# Redesigning a nanobody against inorganic pyrophosphatase

The target is inorganic pyrophosphatase: MENLFWSRLDQLIASSEIIIDRPKGSRHPRYPDFTYPLDYGYLTGTTTVDGHGVDVWQGSVEHRRLTAIACTVDIEKKDAEIKLIIGCTEEDIGIIEDFHNGPFQSAIIIRRE

The starting nanobody, numbered sequentially along its chain: QVQLQESGGGLVQAGGSLRLSCKASGISIKGLFLTWYRQAPGKERELVALIDDGGDTITVDSVKGRFTISRDNVQNTVYLEMNNLKPEDTAVYYCNAVDIDTLRHYWGQGTQVTVSS

Backbone model:
């Protein structure tokens, strides 16, 4: 039985559009030695507590299914967020997890069934 | 060659009712998420109602209790039943379908709804 949380995320995605504003290979705005390992962007028409749209990692596979979320905590920014993980293989998810785990930020990955 | 065709719009007096239809061709709506949007003159397009592939719906507060979205997968059609219409409901109404596995969007051309006082 699928959790209603995942169904609601599907509804949010279906009523929005993905905008990739940090393409794979582009530089991180805060840490210029890092590049984005996958396409990164947001859902249009959505807002988070800090006023940004809901963030999205878009992976390497042709289909664009929502398969996981990353739940991040950043002690320097003093925030916690979820990031949608769409079109990602398990290798892609591992890359995303490594991206979000460092000295000031940590993440757990919650996989959809 | 996928097409969504809206129909059922028109001029109606305040308090009246209309039923919009959106007929799909070239694709089955079974398994798709279906949404009605509207755009009033000089305004941004806004979501009105969504029905997912399981039949669960979302309806925005401004039309909740007055508008109902439904789907008929056999007739390949999505509906918007609009009751107790108000002048502020005047807009072009657009049908949208999304394949959630690919995030491919399909759009209709829109149908005008005009509500006179």
């Amino acid at each position: 039985m699928e959790n209603l949380f995942w169904s609601r995320l599907d509804q949010l995605i279906a009523s929005s559009e993905i905008i990739i504003d940090r393409p794979k290979g582009s530089r991180h705005p805060r840490y210029p030695d890092f590049t984005y390992p996958l396409d990164y962007g947001y859902l249009t028409g959505t807002t988070t507590v800090d006023g940004h749209g809901v963030d999205v990692w878009q992976g390497s596979v042709e289909h664009r299914r929502l398969t996981a979320i990353a739940c991040t905590v950043d002690i320097e920014k003093k925030d916690a967020e979820i990031k949608l993980i769409i079109g990602c293989t398990e290798e892609d998810i591992g890359i995303i997890e490594d991206f979000h785990n460092g000295p000031f930020q940590s993440a757990i990955i919650i996989r959809r069934e | 060659q996928v097409q969504l065709q809206e129909s059922g719009g028109g001029l109606v007096q305040a308090g009246g009712s209309l039923r919009l239809s959106c007929k799909a061709s070239g694709i089955s709506i079974k398994g798709l998420f279906l949404t009605w949007y509207r755009q009033a003159p000089g305004k941004e397009r806004e979501l009105v109602a969504l029905i997912d592939d399981g039949g669960d719906t979302i309806t925005v507060d401004s039309v909740k209790g007055r508008f109902t979205i439904s789907r008929d997968n056999v007739q390949n059609t999505v509906y918007l039943e609009m009751n107790n219409l108000k002048p502020e409901d005047t807009a072009v109404y657009y049908c949208n379908a999304v394949d959630i596995d690919t995030l491919r969007h399909y759009w209709g051309q829109g149908t005008q709804v005009t509500v006179s006082s």

All structures here are computed, and so is every verdict on whether binding rises, falls or holds; nothing was measured.

## CDR3, CDR2 and CDR1 at the target's helix

Round 1 makes two replacements in the nanobody's CDR3: I to F at position 100 and T to Y at position 102. I100 rests against D10, I13 and A14 of a target helix, while T102 grazes the target's R64. The pair ranks far worse than the starting design, which remains the baseline. No reliable binding pose emerges, and the effects of the two new rings cannot be separated.

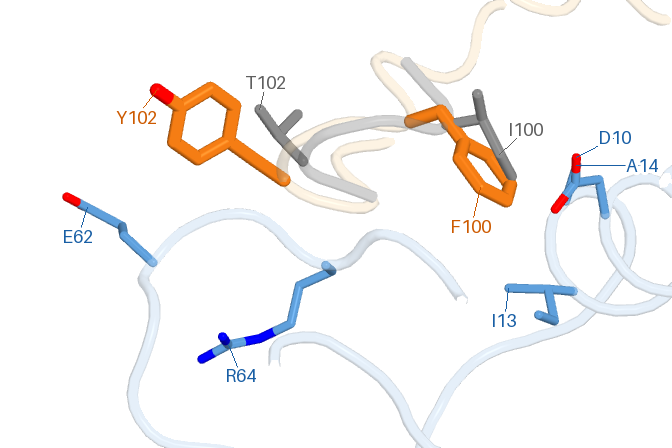
I to F at position 100 and T to Y at position 102, with old side chains in gray, new ones in orange, and target residues including D10, I13, A14 and R64 in blue. Only one of the repeated predictions is pictured each time, with dashes for its possible hydrogen bonds; some don't hold up in repeat predictions, and the text doesn't count them.

Round 2 combines D to L at position 56, in CDR2, with V to F at position 98, in CDR3. D56 only brushes the target's Q11, and V98 sits against its A14. Predicted binding is improved, and both replacements enter the baseline. L56 lightly touches the target's L4, S7, R8 and Q11, while F98 covers I13 as well as A14. The nanobody's I100 gives up A14 and its L103 gives up I13. Broader nonpolar coverage of the helix may explain the gain, though neither replacement can claim it alone.

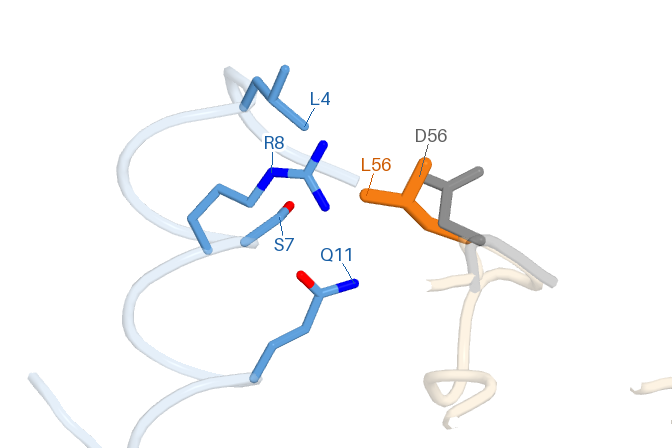
D to L at position 56, beside the target's L4, S7, R8 and Q11.

Round 3 tries F to V at position 33, in CDR1, where the ring lies across the target's D10, Q11 and A14. This ranks worse. Valine keeps only A14, probably because it is too short to span the same stretch of helix.

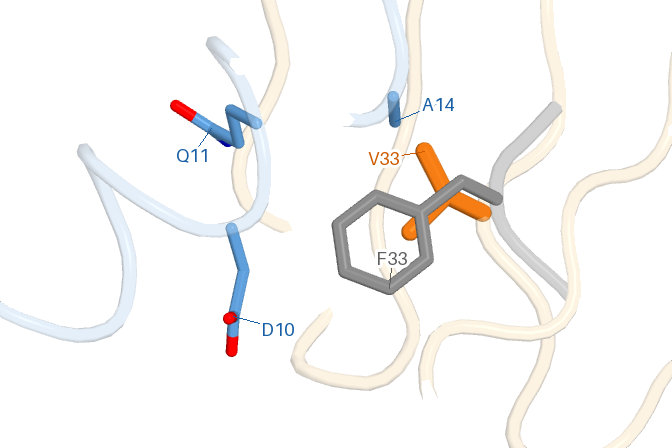
F to V at position 33, with the target's D10, Q11 and A14.

In round 4, the replacement is L to Y at position 50, a CDR2 residue nestled against the target's Q11. It is predicted to weaken binding sharply, and the model finds no convincing pose. The spot may be unable to accommodate a long, rigid ring in place of leucine.

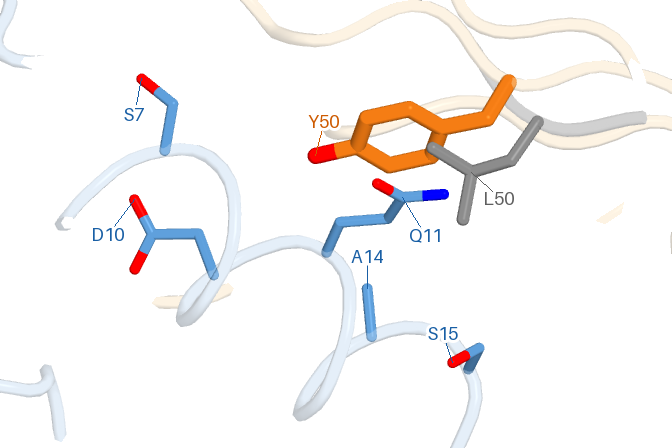
L to Y at position 50, near the target's Q11, A14 and S15.

## CDR3 between the helix and the target's loops

Round 5 makes I to Y at position 100, where isoleucine now contacts the target's D10 and I13. The design ranks better and becomes the baseline. Y100 keeps those contacts, leans on the target's R65, and hydrogen bonds to D10 and the backbone of L66. Tyrosine seems to suit this partly polar site by offering both a flat surface and a hydroxyl. Elsewhere, the nanobody's D101 moves its backbone hydrogen bond from target R64 to H63, while its F33 loses its packing, and D52 its hydrogen bond, with target Q11.

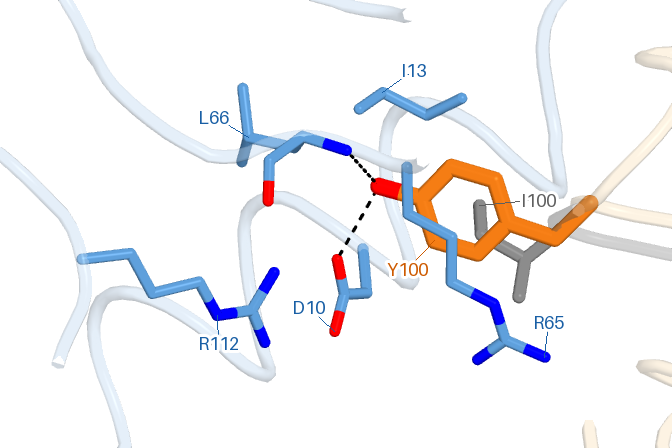
I to Y at position 100, among the target's D10, I13, R65 and L66.

Round 6 tests H to N at position 105, whose histidine hydrogen bonds to the backbone of the target's S16. Predicted binding is greatly reduced. N105 makes no lasting contact with the target. Asparagine can form hydrogen bonds too, but it presumably lacks the reach or geometry for this one.

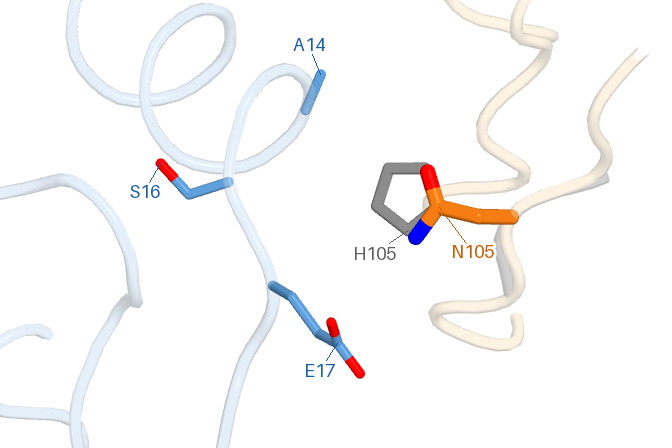
H to N at position 105, next to the target's A14, S16 and E17.

Round 7 brings F to W at position 98, where the phenyl ring covers the target's I13 and A14. Tryptophan ranks worse. It touches the same residues, but the nanobody's Y100 loses target I13 and its L103 loses target I18. The bigger ring appears to disturb its neighbors without gaining a partner.

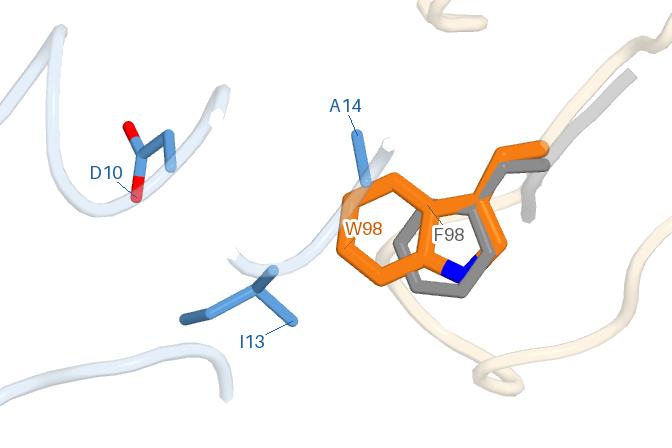
F to W at position 98, with the target's D10, I13 and A14.

## Contacts with the target's Q11, S16, I18 and R65

Round 8 pairs L to E at position 50 with D to Q at position 52. L50 presses on the target's Q11, which D52 now only skims. The result ranks far below the baseline, with no dependable pose. Putting a charge where leucine packed could be costly, but the replacement at 52 may also contribute.

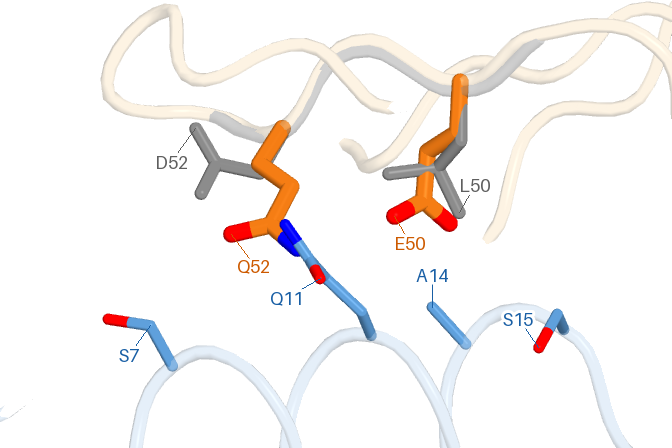
L to E at position 50 and D to Q at position 52, overlaid on the earlier design's pose near the target's Q11, A14 and S15.

Round 9 joins L to T at position 50 with H to M at position 105. The old residues supply packing on the target's Q11 and the hydrogen bond to its S16 backbone. Predicted binding drops steeply, and the complex cannot be modelled with confidence. Threonine is shorter than leucine, and methionine cannot stand in for histidine's hydrogen bond, so either could be responsible.

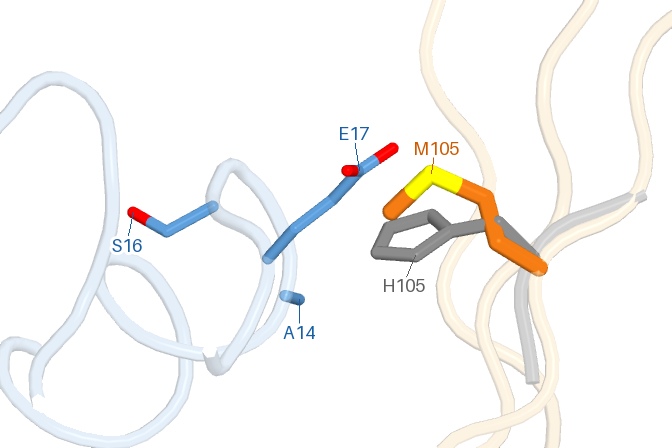
H to M at position 105, overlaid on the earlier design's pose beside the target's A14, S16 and E17.

Round 10 is Y to F at position 100. The tyrosine hydrogen bonds to the target's D10 and L66 while lying against D10, I13 and R65. Removing its hydroxyl is predicted to weaken binding. F100 keeps the packing but neither hydrogen bond, which suggests the hydroxyl matters. The nanobody's D101 also loses target H63 and its salt bridge to R65, although its I58 gains packing on target Q11. Since F100 holds a pose here, round 1's failure may stem from Y102 or from the different baseline.

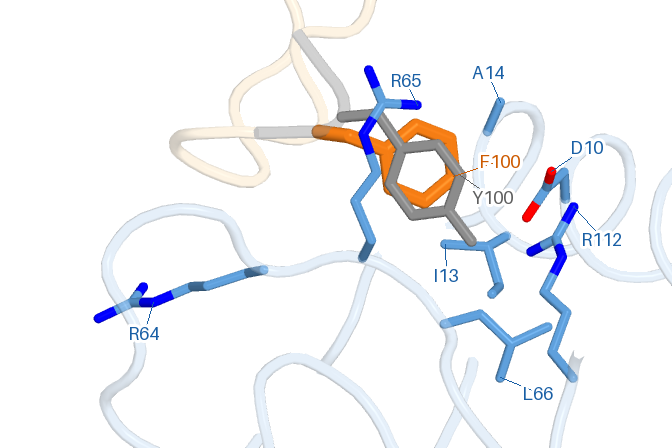
Y to F at position 100, surrounded by target residues including D10, I13, R65 and L66.

Round 11 tries L to N at position 103, a CDR3 leucine tucked against the target's I18, Q58 and I86. It ranks much worse. Asparagine keeps only a glancing contact with I18, and a polar amide is probably a poor match for this largely hydrophobic patch. The nanobody's D101 loses its backbone bond to target H63, though its F33 regains target Q11.

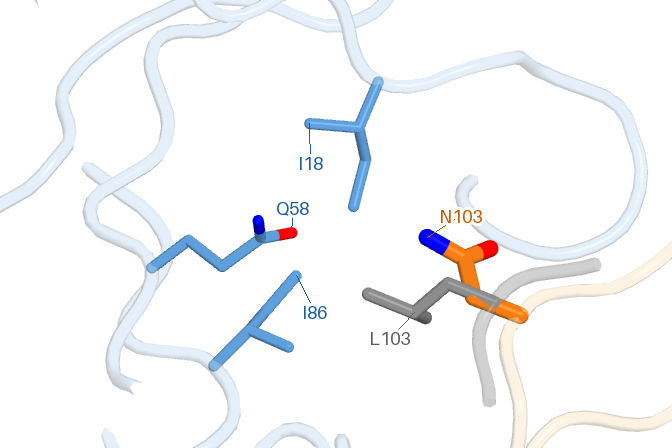
L to N at position 103, facing the target's I18, Q58 and I86.

Round 12 makes D to E at position 53, in CDR2, where aspartate forms a salt bridge with the target's R65. Predicted binding is essentially unchanged, so the baseline keeps D53. Glutamate makes the same bridge, suggesting some tolerance for side-chain length. The nanobody's F33 picks up target Q11, while its Y100 drops the bond to target L66.

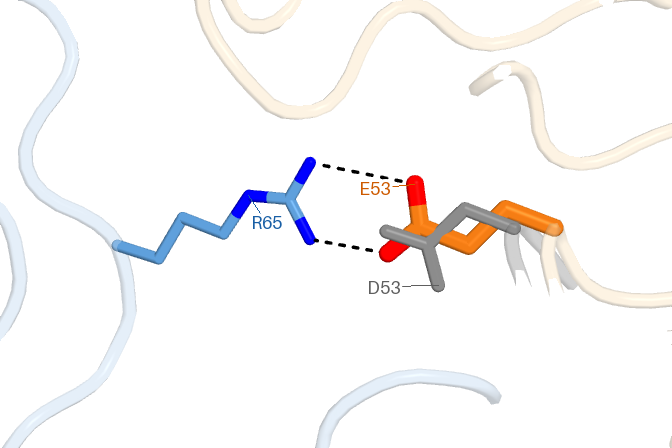
D to E at position 53, opposite the target's R65.

## CDR3 and CDR2 along the helix and the R65 loop

Round 13 tests F to Y at position 98, the ring over the target's I13 and A14. The variant ranks worse. Tyrosine touches the same residues, so the contacts do not explain the loss. One possibility is that its hydroxyl finds no partner on this nonpolar surface.

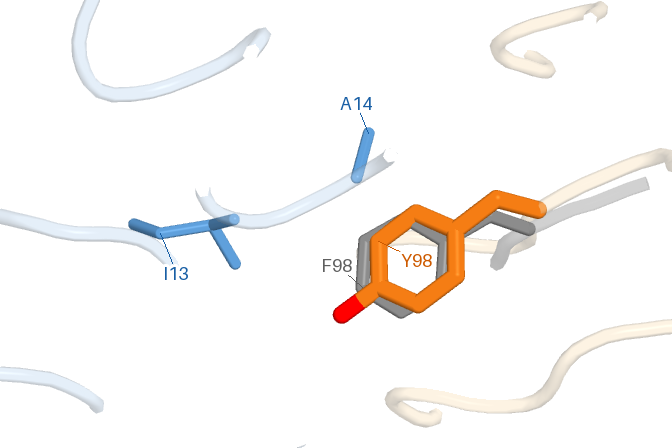
F to Y at position 98, over the target's I13 and A14.

Round 14 combines D to Q at position 101 with H to E at position 105. D101 lies against the target's H63, bonds with its backbone and forms a salt bridge with R65; H105 bonds to the target's S16 backbone. Predicted binding is severely reduced, and no trustworthy pose remains. Neutral glutamine cannot make the salt bridge, and glutamate cannot donate a hydrogen bond as histidine can, but their shares of the loss are unknown.

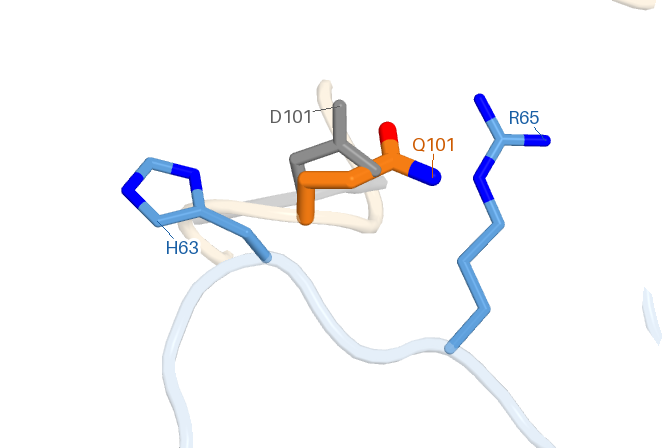
D to Q at position 101, overlaid on the earlier design's pose with the target's H63 and R65.

Round 15 makes L to G at position 50, removing the side chain that meets the target's Q11. This ranks far worse and leaves the pose uncertain. Glycine likely opens a gap and may loosen the nanobody's own backbone.

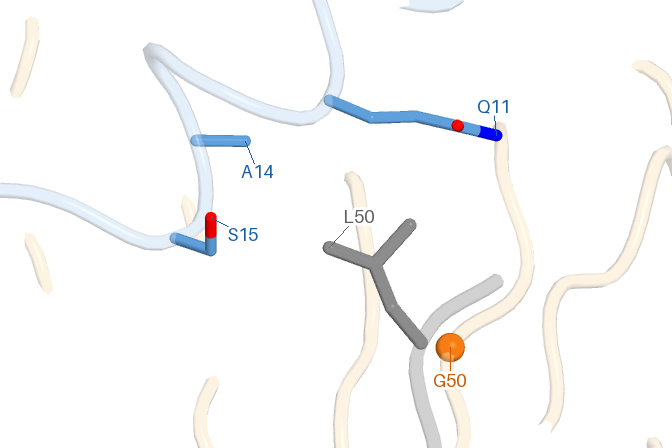
L to G at position 50, near the target's Q11, A14 and S15.

Round 16 couples F to L at position 98 with Y to H at position 100. F98 covers the target's I13 and A14, and Y100 links its D10 and I13 to R65 and L66. Together the replacements are predicted to weaken binding drastically, with no credible pose. Both side chains shrink and may fall short of their partners, though neither is tested alone.

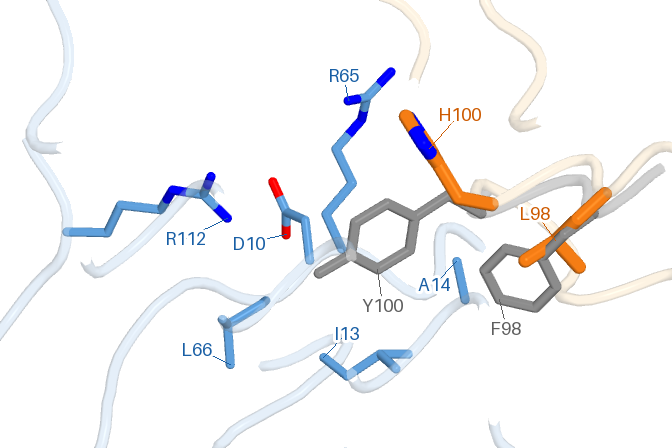
F to L at position 98 and Y to H at position 100, with target residues including D10, I13, A14, R65 and L66.

Round 17 tries L to A at position 50, again at the contact with the target's Q11. Alanine ranks far worse, and the model cannot settle on a pose. With both larger and smaller residues faring badly, the site seems to need something close to leucine's size and shape.

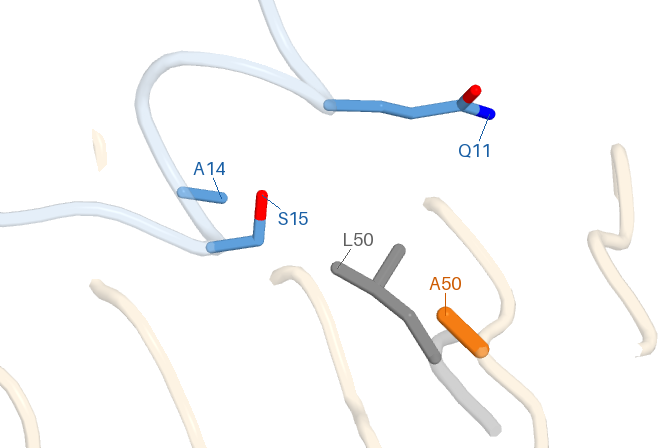
L to A at position 50, beside the target's Q11, A14 and S15.

Round 18 is Y to K at position 100, replacing the residue that bonds to the target's D10 and L66 and rests on I13 and R65. Predicted binding falls dramatically, without a reliable pose. Lysine could in principle pair with D10, but it offers a slimmer packing surface and may be repelled by R65.

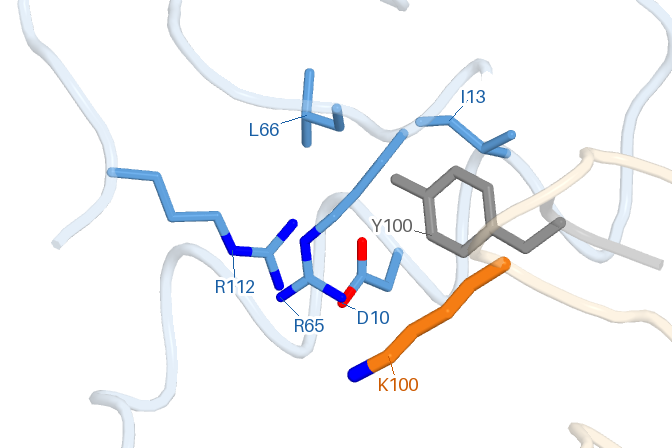
Y to K at position 100, among the target's D10, I13, R65 and L66.

Round 19 makes I to Y at position 58, in CDR2, where isoleucine has only slight contact with the target's R8 and Q11. The replacement is predicted to strengthen binding and is kept. Y58 lies against R8, a plausible pairing because aromatic rings pack well on arginine. The nanobody's L56 and T57 gain backbone hydrogen bonds to target Q11 and R8 respectively, and its F33 regains Q11. The ring may help seat the whole loop against the helix.

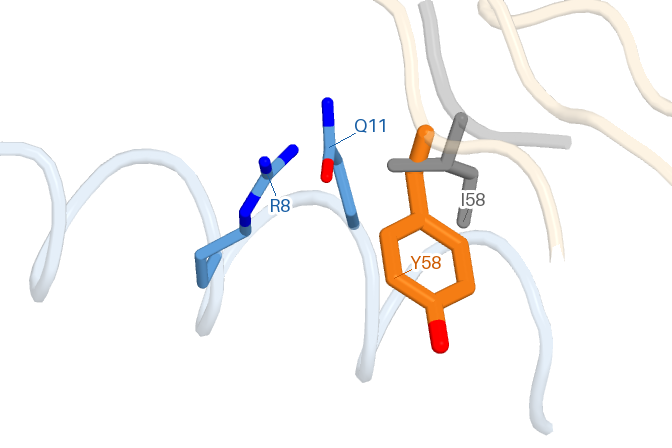
I to Y at position 58, with the target's R8 and Q11.

## The whole interface

The best design carries D to L at position 56, I to Y at position 58, V to F at position 98 and I to Y at position 100. It ranks far better than the start, and its interface is predicted with confidence.

Its sequence is: QVQLQESGGGLVQAGGSLRLSCKASGISIKGLFLTWYRQAPGKERELVALIDDGGLTYTVDSVKGRFTISRDNVQNTVYLEMNNLKPEDTAVYYCNAFDYDTLRHYWGQGTQVTVSS

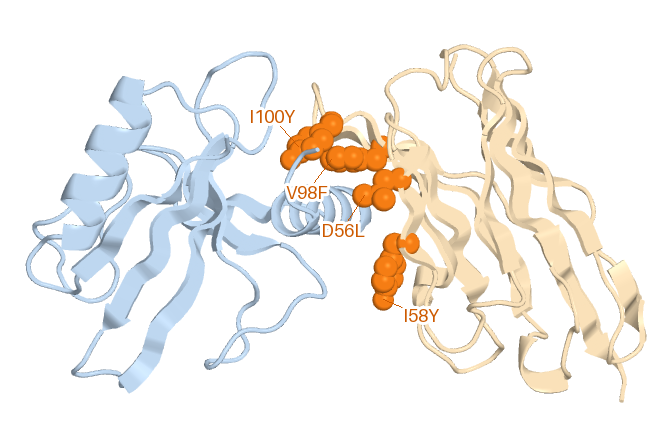
The final complex, with the target in pale blue, the nanobody in pale orange and the side chains that differ from the start as orange spheres.

The predictions favor a binder that covers the target's helix from R8 to S15 with well-fitted hydrophobic and aromatic side chains. On the nanobody, that means phenylalanine at 33 and 98, leucine at 50, and tyrosine at 58 against the target's R8. Leucine at 56 belongs to the best design, but its own contribution is untested. Position 100 does best with tyrosine, whose ring and hydroxyl connect the helix to the target's R65 and L66.

Around that core, the predictions favor histidine at 105 for the target's S16 backbone and leucine at 103 for the patch around its I18. The nanobody's acidic residues at 53 and 101 pair with target R65, and either D or E serves at 53. Its framework Y37, never varied, bonds to the target's S15 backbone.

The changes to avoid are replacing L50, shrinking F33, enlarging F98, substituting asparagine at 103 or 105, and trading Y100 for a residue that lacks its hydroxyl or its ring.